# A helical minibinder against a winged helix domain

The surface that the binder covered lay mostly on two helical stretches of the target, a winged helix DNA-binding domain-containing protein from Pseudomonadota. One stretch came near each end of the sequence, and both presented alanines and leucines, with an acidic loop and a scattering of charged side chains alongside.

Target sequence: MDEIIHQSLRLKIMATLAATPDEAVEFKRLRSVTQATDGNLGRQLQTLAEAGYIELIKDYANNRPRTRALLTPKGAKAFADHVAYLDALLRP

Starting binder, 88 residues: SRVERIIIGLDAFVEAYYYFSRKGDKGMAEEMEEQMERFKEYLERVKGELKDPKEKERIKRKAQELLERYGGNPKLRKFLEDAKRILS

Structure prediction before any mutation:
């Protein structure tokens, strides 16, 4: 069981990033998908980044700060392993 | 490599969708159904960059493996069949 990915919001973040494996996803897209508050989403992204599961890319687009998240190979493997574990728990 | 990232991402995405669908999290399952289109668009964009035919075959083999395991789910069946078609 991967305790970092097990948290509900972090699991949803990882699933969203897995859909575009080598393309970074903007914070506002992640907020829309997860329905999280800015503060909570920011904290969960930081936790995932500290684990090495995502990379946070902070830059500027059109003179506005932009934060994007990109799934790392380590994160993709950890996510896949965790989902397989969860699926095994659902089997009768 | 890009091929490995695609294979890992495809596997993780399919397994996550299956999990949320079985758990009954309809909001997340529906969102991931929309993401299936984004994944297919991604594959369309990158297929021409996979110069070695063996690279496409590795991805199609993974998609077929997932089809055999999860193809009882109609959404996953269609998604995985479409992914194989895009890479053909």
């Amino acid at each position: 069981m991967d305790e970092i990915i097990h948290q509900s919001l972090r699991l949803k973040i990882m699933a969203t990033l897995a859909a575009t494996p080598d393309e970074a996803v903007e914070f506002k897209r992640l907020r829309s998908v997860t329905q999280a508050t800015d503060g909570n989403l920011g904290r969960q992204l930081q936790t995932l980044a500290e684990a090495g599961y995502i990379e946070l890319i902070k830059d500027y687009a059109n003179n506005r700060p932009r934060t994007r998240a990109l799934l790392t190979p380590k994160g993709a493997k950890a996510f896949a392993d965790h989902v397989a574990y969860l699926d095994a728990l659902l089997r009768p | 490599s890009r091929v490995e990232r695609i294979i890992i991402g495809l596997d993780a995405f399919v397994e996550a969708y299956y999990y949320f669908s079985r758990k009954g999290d309809k909001g997340m399952a529906e969102e991931m159904e929309e993401q299936m289109e984004r994944f297919k668009e991604y594959l369309e964009r990158v297929k021409g960059e996979l110069k070695d035919p063996k690279e496409k075959e590795r991805i199609k083999r993974k998609a077929q493996e997932l089809l055999e395991r999860y193809g009882g789910n109609p959404k996953l069946r269609k998604f995985l069949e479409d992914a194989k078609r895009i890479l053909s």

The binder laid its first helix across both stretches, while its second helix met the N-terminal stretch and the loop. All structures and binding effects described here were computed, and none should be taken as an experimental finding. Each trial made one mutation in the running best and was judged against it.

## The second helix and the target's loop

In trial 1, p.Glu31Lys, taken alone, gave a variant predicted to bind less tightly than the starting design. Glu31, on the binder's second helix, had formed a salt bridge with target Arg29 and rested against Val33. The variant could not be placed on the target with confidence, so the lysine's contacts were unknown. Losing the salt bridge was a plausible cost in this starting pose, though that did not establish a general need for an acid here.

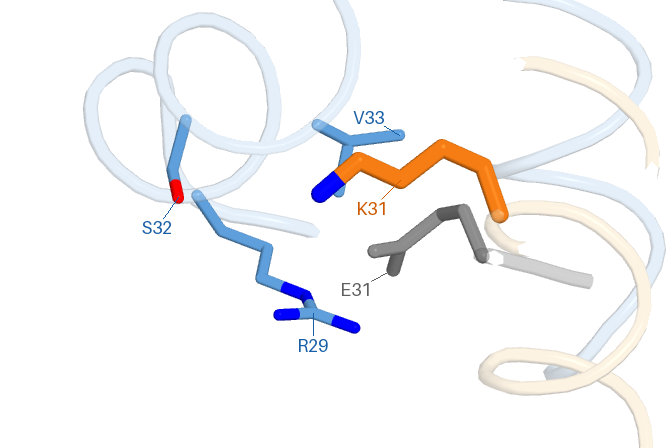
The p.Glu31Lys variant laid onto the earlier pose, with the old side chain in gray, the new one in orange and target Arg29, Ser32 and Val33 in blue. These views use one predicted model apiece and draw its polar contacts as dashes; the text follows the consensus of the predictions, so the two can differ.

For the p.Tyr42Lys variant of trial 2, the computed strength of binding shrank. Further along the same helix, Tyr42 had lain against Pro21, Asp22 and Glu23 of the target's loop and hydrogen bonded to Asp22. A lysine might have seemed a natural partner for those acids, but no reliable pose emerged. Probably a flexible charged chain was a poor substitute for the broad face of a ring.

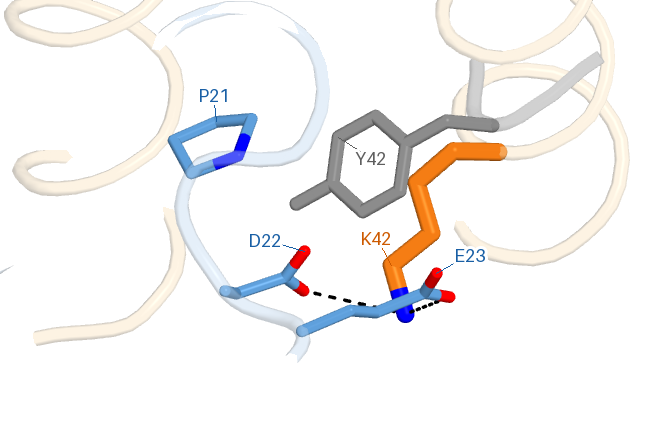
The p.Tyr42Lys mutation beside target Pro21, Asp22 and Glu23.

Applied to this binder in trial 3, p.Gln35Tyr was predicted to be detrimental. Gln35, in the middle of the second helix, had touched target Ala19. The variant's placement was uncertain, so I could only suspect that a rigid aromatic ring was hard to accommodate so close to the target's helix.

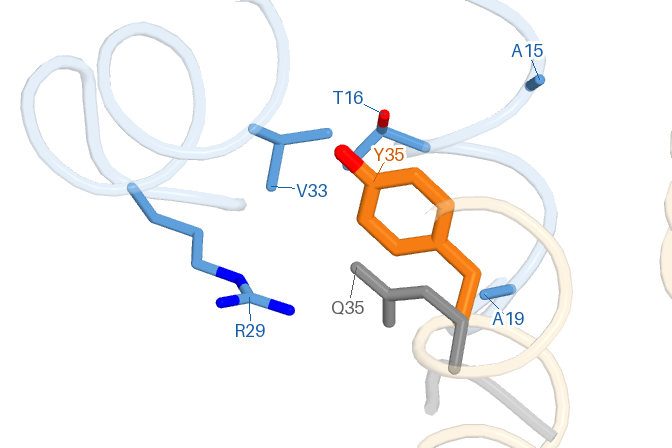
The p.Gln35Tyr variant laid onto the earlier pose, with target Ala15, Thr16, Ala19, Arg29 and Val33.

Trial 4, p.Tyr42Arg, led to a loss of predicted affinity. Arginine offered a flat guanidinium group and hydrogen bond donors in place of the tyrosine on the target's loop, yet it gave no dependable pose either. Together with the lysine result, this suggested that complementing the loop's charge did not make up for the ring's packing.

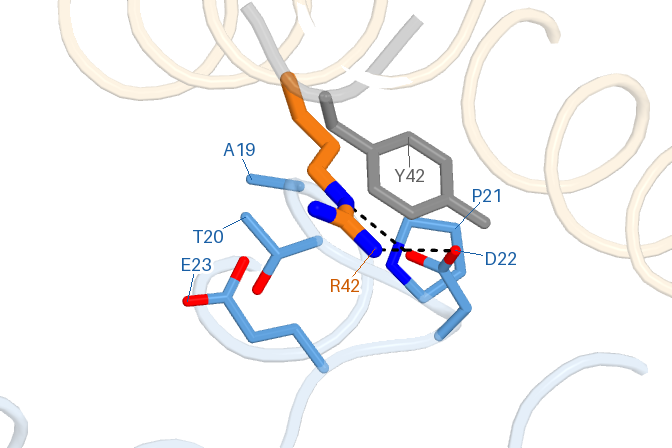
The p.Tyr42Arg mutation with target residues Ala19 through Glu23.

On its own, p.Phe13Tyr in trial 5 was expected to make binding far weaker than in the running best. Phe13, on the binder's first helix, had sat against target Ala18 and Ala19. The mutation added only a hydroxyl, but the complex could no longer be modelled with confidence. A hydroxyl needs both room and a hydrogen bond partner when buried, and this alanine patch may have supplied neither.

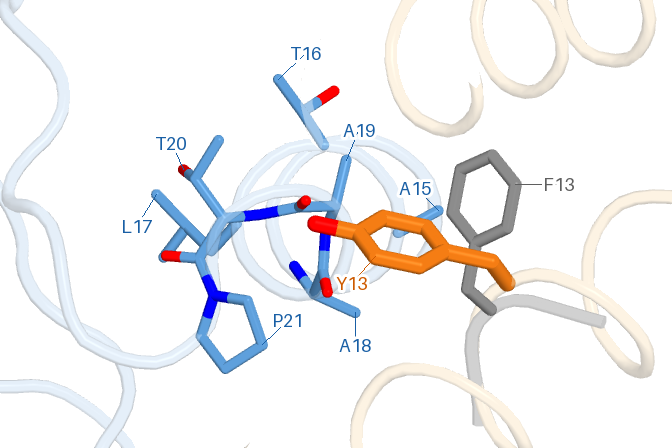
The p.Phe13Tyr variant superposed on the earlier pose, with target residues Ala15 through Pro21.

With p.Tyr42Gly in trial 6, modelled binding weakened. Glycine removed the side chain that had covered target Pro21, Asp22 and Glu23, and it also tends to loosen a helix. There was no trustworthy pose to inspect, but the missing ring was the common feature of the substitutions at this position. The starting design remained the running best.

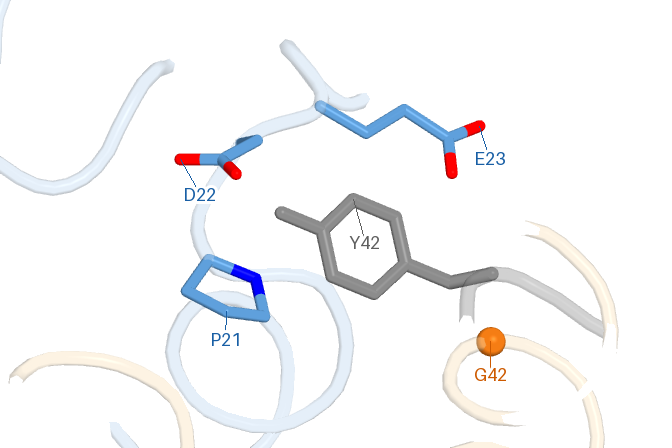
The p.Tyr42Gly mutation opposite target Pro21, Asp22 and Glu23.

## The alanine patch and the ends of the first helix

In trial 7, p.Met32Ile was predicted to be strongly beneficial, and it was carried forward. Met32, on the binder's second helix, had packed against target Ala15, whereas the isoleucine only grazed it. Binder Phe13 and Gln35 now reached Ala15, and binder Arg5 traded its salt bridge to target Asp22 for contact with Pro21. Binder Ala16 lost target Phe79, and binder Tyr18 lost target Asp87. Since the isoleucine itself touched so little, I read the benefit as indirect: a shorter side chain may have let its neighbours settle onto the alanine patch.

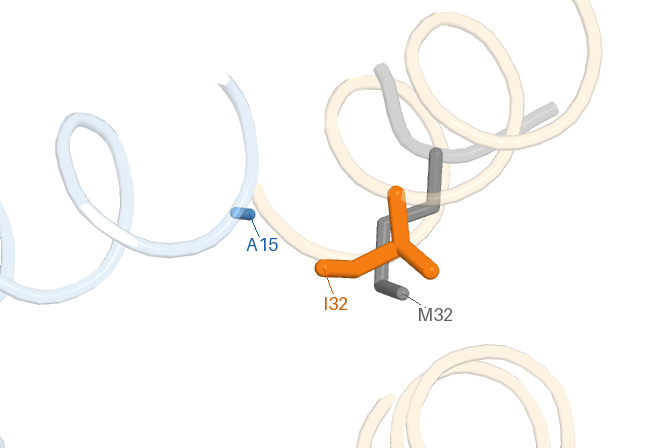
The p.Met32Ile mutation near target Ala15, with the old binder laid onto the new pose.

The p.Tyr19Ile variant of trial 8 showed a drop in predicted affinity. Tyr19, toward the end of the binder's first helix, had leaned on target Leu86 and Leu90. Isoleucine kept both and added Val83 and Asp87, so the contacts alone did not explain the drop. Perhaps the ring covered the leucines better than a short, branched side chain could.

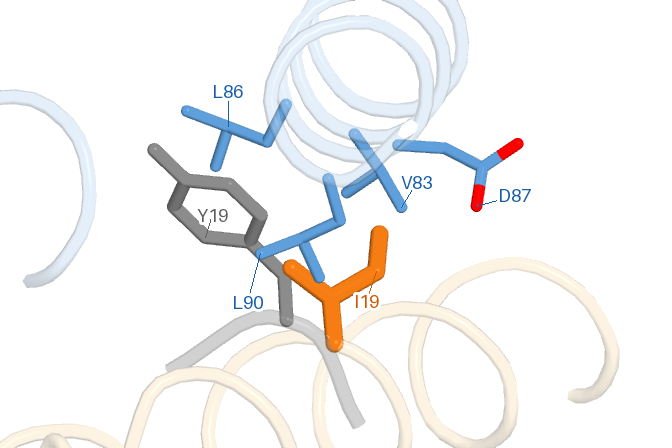
The p.Tyr19Ile mutation with target Val83, Leu86, Asp87 and Leu90.

Taken alone, p.Arg2Gln in trial 9 was predicted to loosen binding relative to the running best. At the beginning of the first helix, Arg2 had made a salt bridge with target Asp22. Glutamine still reached that aspartate, but through a hydrogen bond from a neutral amide. With the partner unchanged, the lost charge attraction was the likeliest cause.

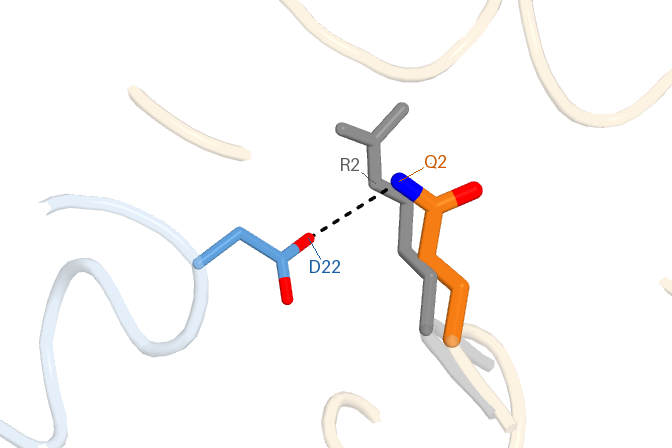
The p.Arg2Gln mutation beside target Asp22.

For the p.Gly9Pro variant of trial 10, the computed strength of binding grew, and the proline joined Ile32 in the running best. Gly9, in the first helix, had made no consistent contact, while proline rested on target Ala18. Binder Arg5 moved from target Pro21 back to Asp22 and recovered its salt bridge, although binder Tyr42 stopped packing against Asp22. Proline is usually unwelcome within a helix, but here its compact nonpolar ring apparently filled a space over the alanine well enough to outweigh any backbone strain.

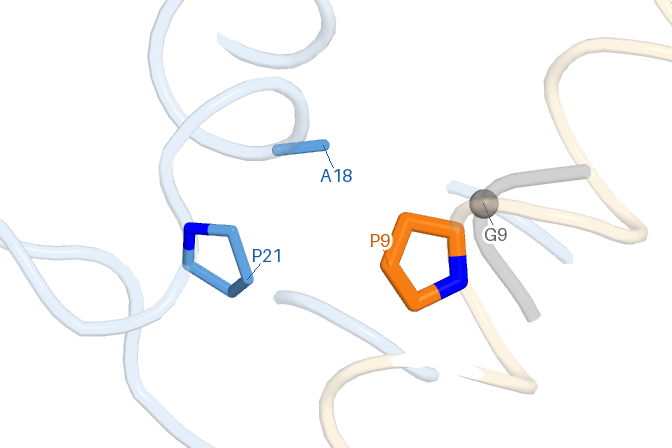
The p.Gly9Pro mutation with target Ala18 and Pro21.

## Between the target's helices and along the loop

Applied to the new running best in trial 11, p.Phe20Asn was predicted to be severely detrimental. Phe20, on the first helix, had made a hydrophobic contact with target Leu11, and the asparagine variant had no convincing pose. A small polar amide would be expected to cover a leucine poorly and to pay a penalty for leaving water, which could account for the size of the loss.

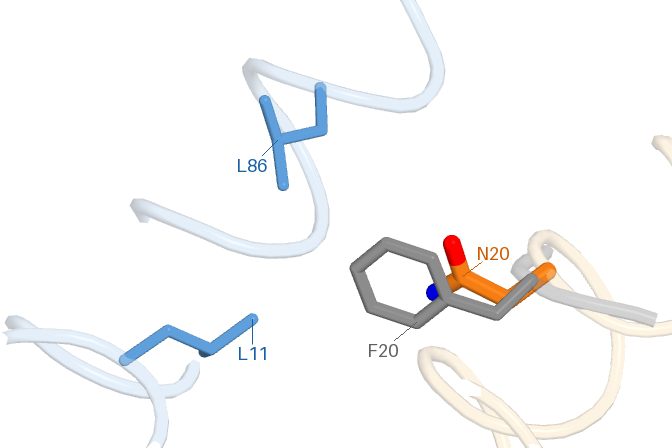
The p.Phe20Asn variant laid onto the earlier pose, with target Leu11 and Leu86.

Trial 12, p.Ala16Trp, brought a loss of predicted affinity. Ala16, a turn earlier on that helix, had touched only target Val83. Tryptophan spread over target Leu11, Phe79, His82, Val83 and Leu86 and hydrogen bonded to the backbone of Phe79. Those added contacts did not account for a poorer outcome. My guess was that fitting an indole where a methyl group had been strained the surrounding interface.

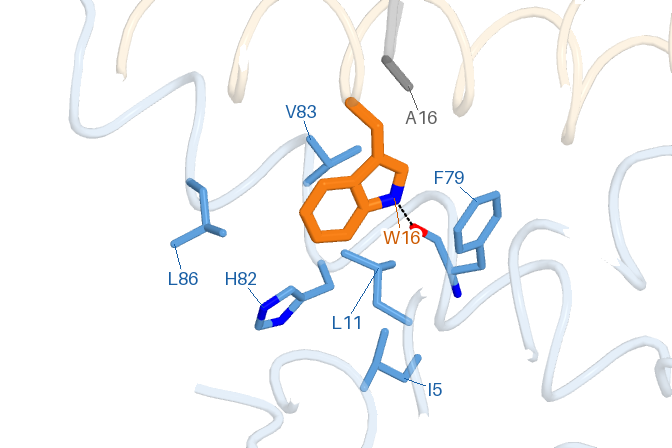
The p.Ala16Trp mutation among target Ile5, Leu11, Phe79, His82, Val83 and Leu86.

By itself, p.Arg38Asp in trial 13 gave a variant expected to bind far less tightly than the running best. Arg38, on the second helix, had hydrogen bonded to the backbone of target Thr16 and lain against Ala19, despite being close to the positive charge of target Arg29. Aspartate turned that repulsion into a salt bridge but gave up the other contacts. The arginine's long reach to the target's helix seemed to be worth much more than the new charge pair.

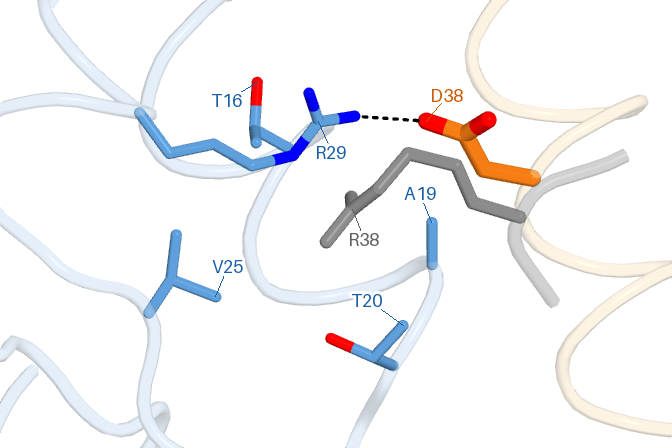
The p.Arg38Asp mutation with target Thr16, Ala19, Thr20, Val25 and Arg29.

For p.Tyr42Glu in trial 14, the modelled strength of binding fell sharply. In the running best, binder Tyr42 lay across target Thr20, Pro21 and Glu23, whereas the glutamate variant could not be positioned reliably. It lacked the ring, like the earlier replacements, and presumably also brought a negative charge up to an acidic loop. Because the running best had changed since those trials, the larger loss could not be assigned to charge alone.

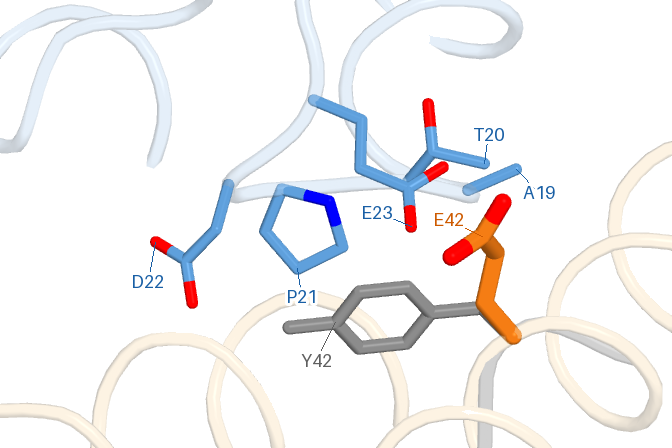
The p.Tyr42Glu variant superposed on the earlier pose, with target residues Ala19 through Glu23.

## The target's C-terminal helix and the charged rim

In trial 15, p.Ala12Tyr was predicted to harm binding. Ala12, on the first helix, had fitted against target Phe79 and Ala80. Tyrosine kept Phe79, left Ala80 and reached Leu11, Ala15, His82, Val83 and Leu86. Meanwhile binder Ile8 shifted from target Ala76 to Phe79 and Ala80, and binder Phe13 lost target Ala18. These changes suggested that the large ring had displaced the helix from a better seat.

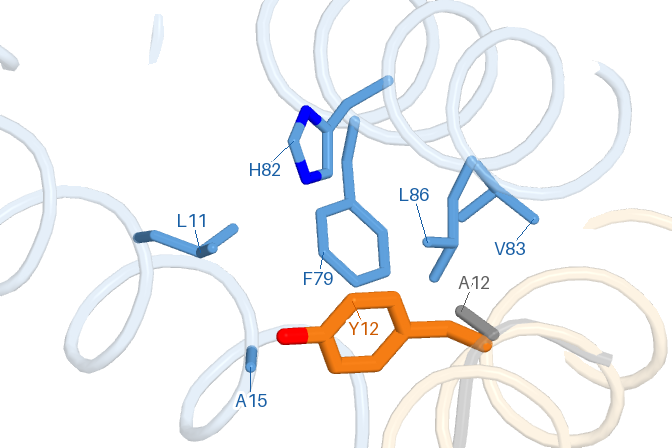
The p.Ala12Tyr mutation with target Leu11, Ala15, Phe79, His82, Val83 and Leu86, the old binder laid onto the new pose.

Trial 16, p.Glu15Lys, produced a gain in predicted affinity and was kept. Glu15, on the first helix, had only brushed target Val83, while lysine lay against target Asp87. The new salt bridge to Asp87 actually came from Arg69, on the binder's third helix. At the loop, binder Tyr42 regained its packing against target Asp22 as binder Arg5 lost its own. Replacing an acid with a base probably made this edge of the binder more hospitable to Asp87 and helped Arg69 engage it.

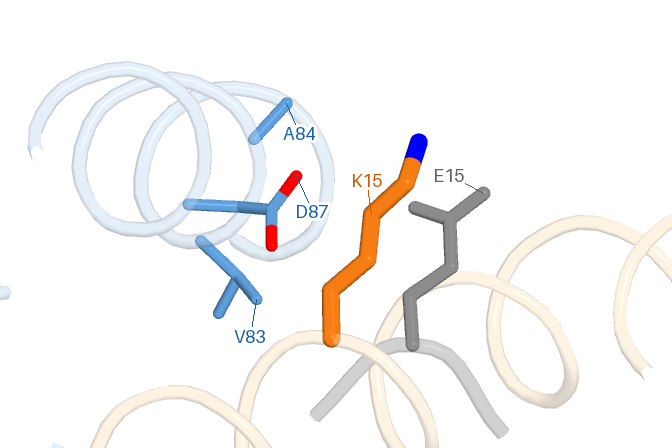
The p.Glu15Lys mutation beside target Val83, Ala84 and Asp87.

Taken alone, p.Glu31Arg in trial 17 was predicted to leave binding about as tight as in the running best, and it was not adopted. By then binder Glu31 rested against target Lys12 and no longer paired with Arg29, and arginine made the same contact. With no salt bridge left to break, reversing the charge may have cost little. That would fit the earlier loss with lysine, although both the side chain and the background differed.

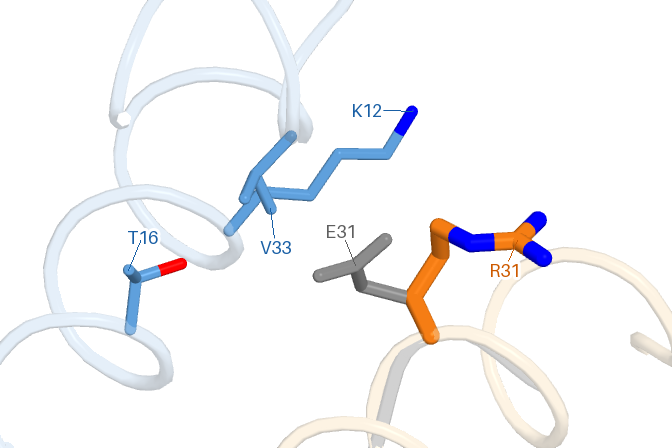
The p.Glu31Arg mutation with target Lys12, Thr16 and Val33.

## The whole interface

The overall best design carried p.Gly9Pro, p.Glu15Lys and p.Met32Ile. Its interface was modelled with confidence, and its predicted binding was far better than that of the start.

Final binder sequence: SRVERIIIPLDAFVKAYYYFSRKGDKGMAEEIEEQMERFKEYLERVKGELKDPKEKERIKRKAQELLERYGGNPKLRKFLEDAKRILS

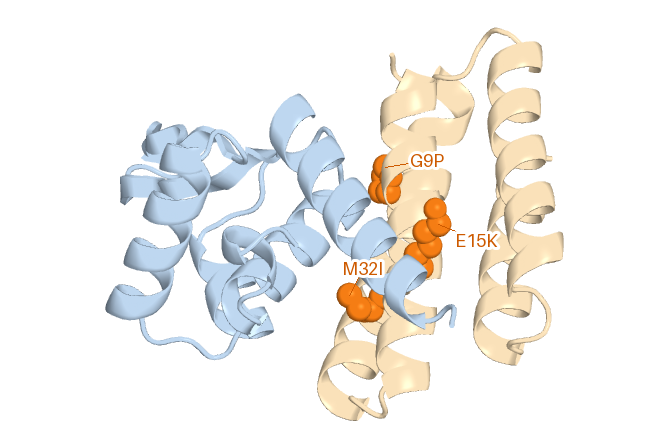
The final complex, with the target in pale blue, the binder in pale orange and the side chains that differ from the start as orange spheres.

The predictions favored aromatic binder residues at the main packing sites: Phe13 on target Ala15, Ala18 and Ala19, Phe20 on Leu11, Tyr19 on Leu86 and Leu90, and Tyr42 across the loop. Among these they preferred compact nonpolar side chains, namely the binder's Pro9, Ala12 and Ala16, with isoleucine over methionine at position 32. Around the rim they favored long basic residues, with binder Arg2 at target Asp22, Lys15 and Arg69 at target Asp87, and Arg38 reaching the backbone of target Thr16.

They disfavored added polarity at either binder phenylalanine, large rings at binder positions 12, 16 and 35, and trading Tyr42 or Arg38 for an apparent charge match. On this surface, the models rewarded complementary charge where it left the close packing intact.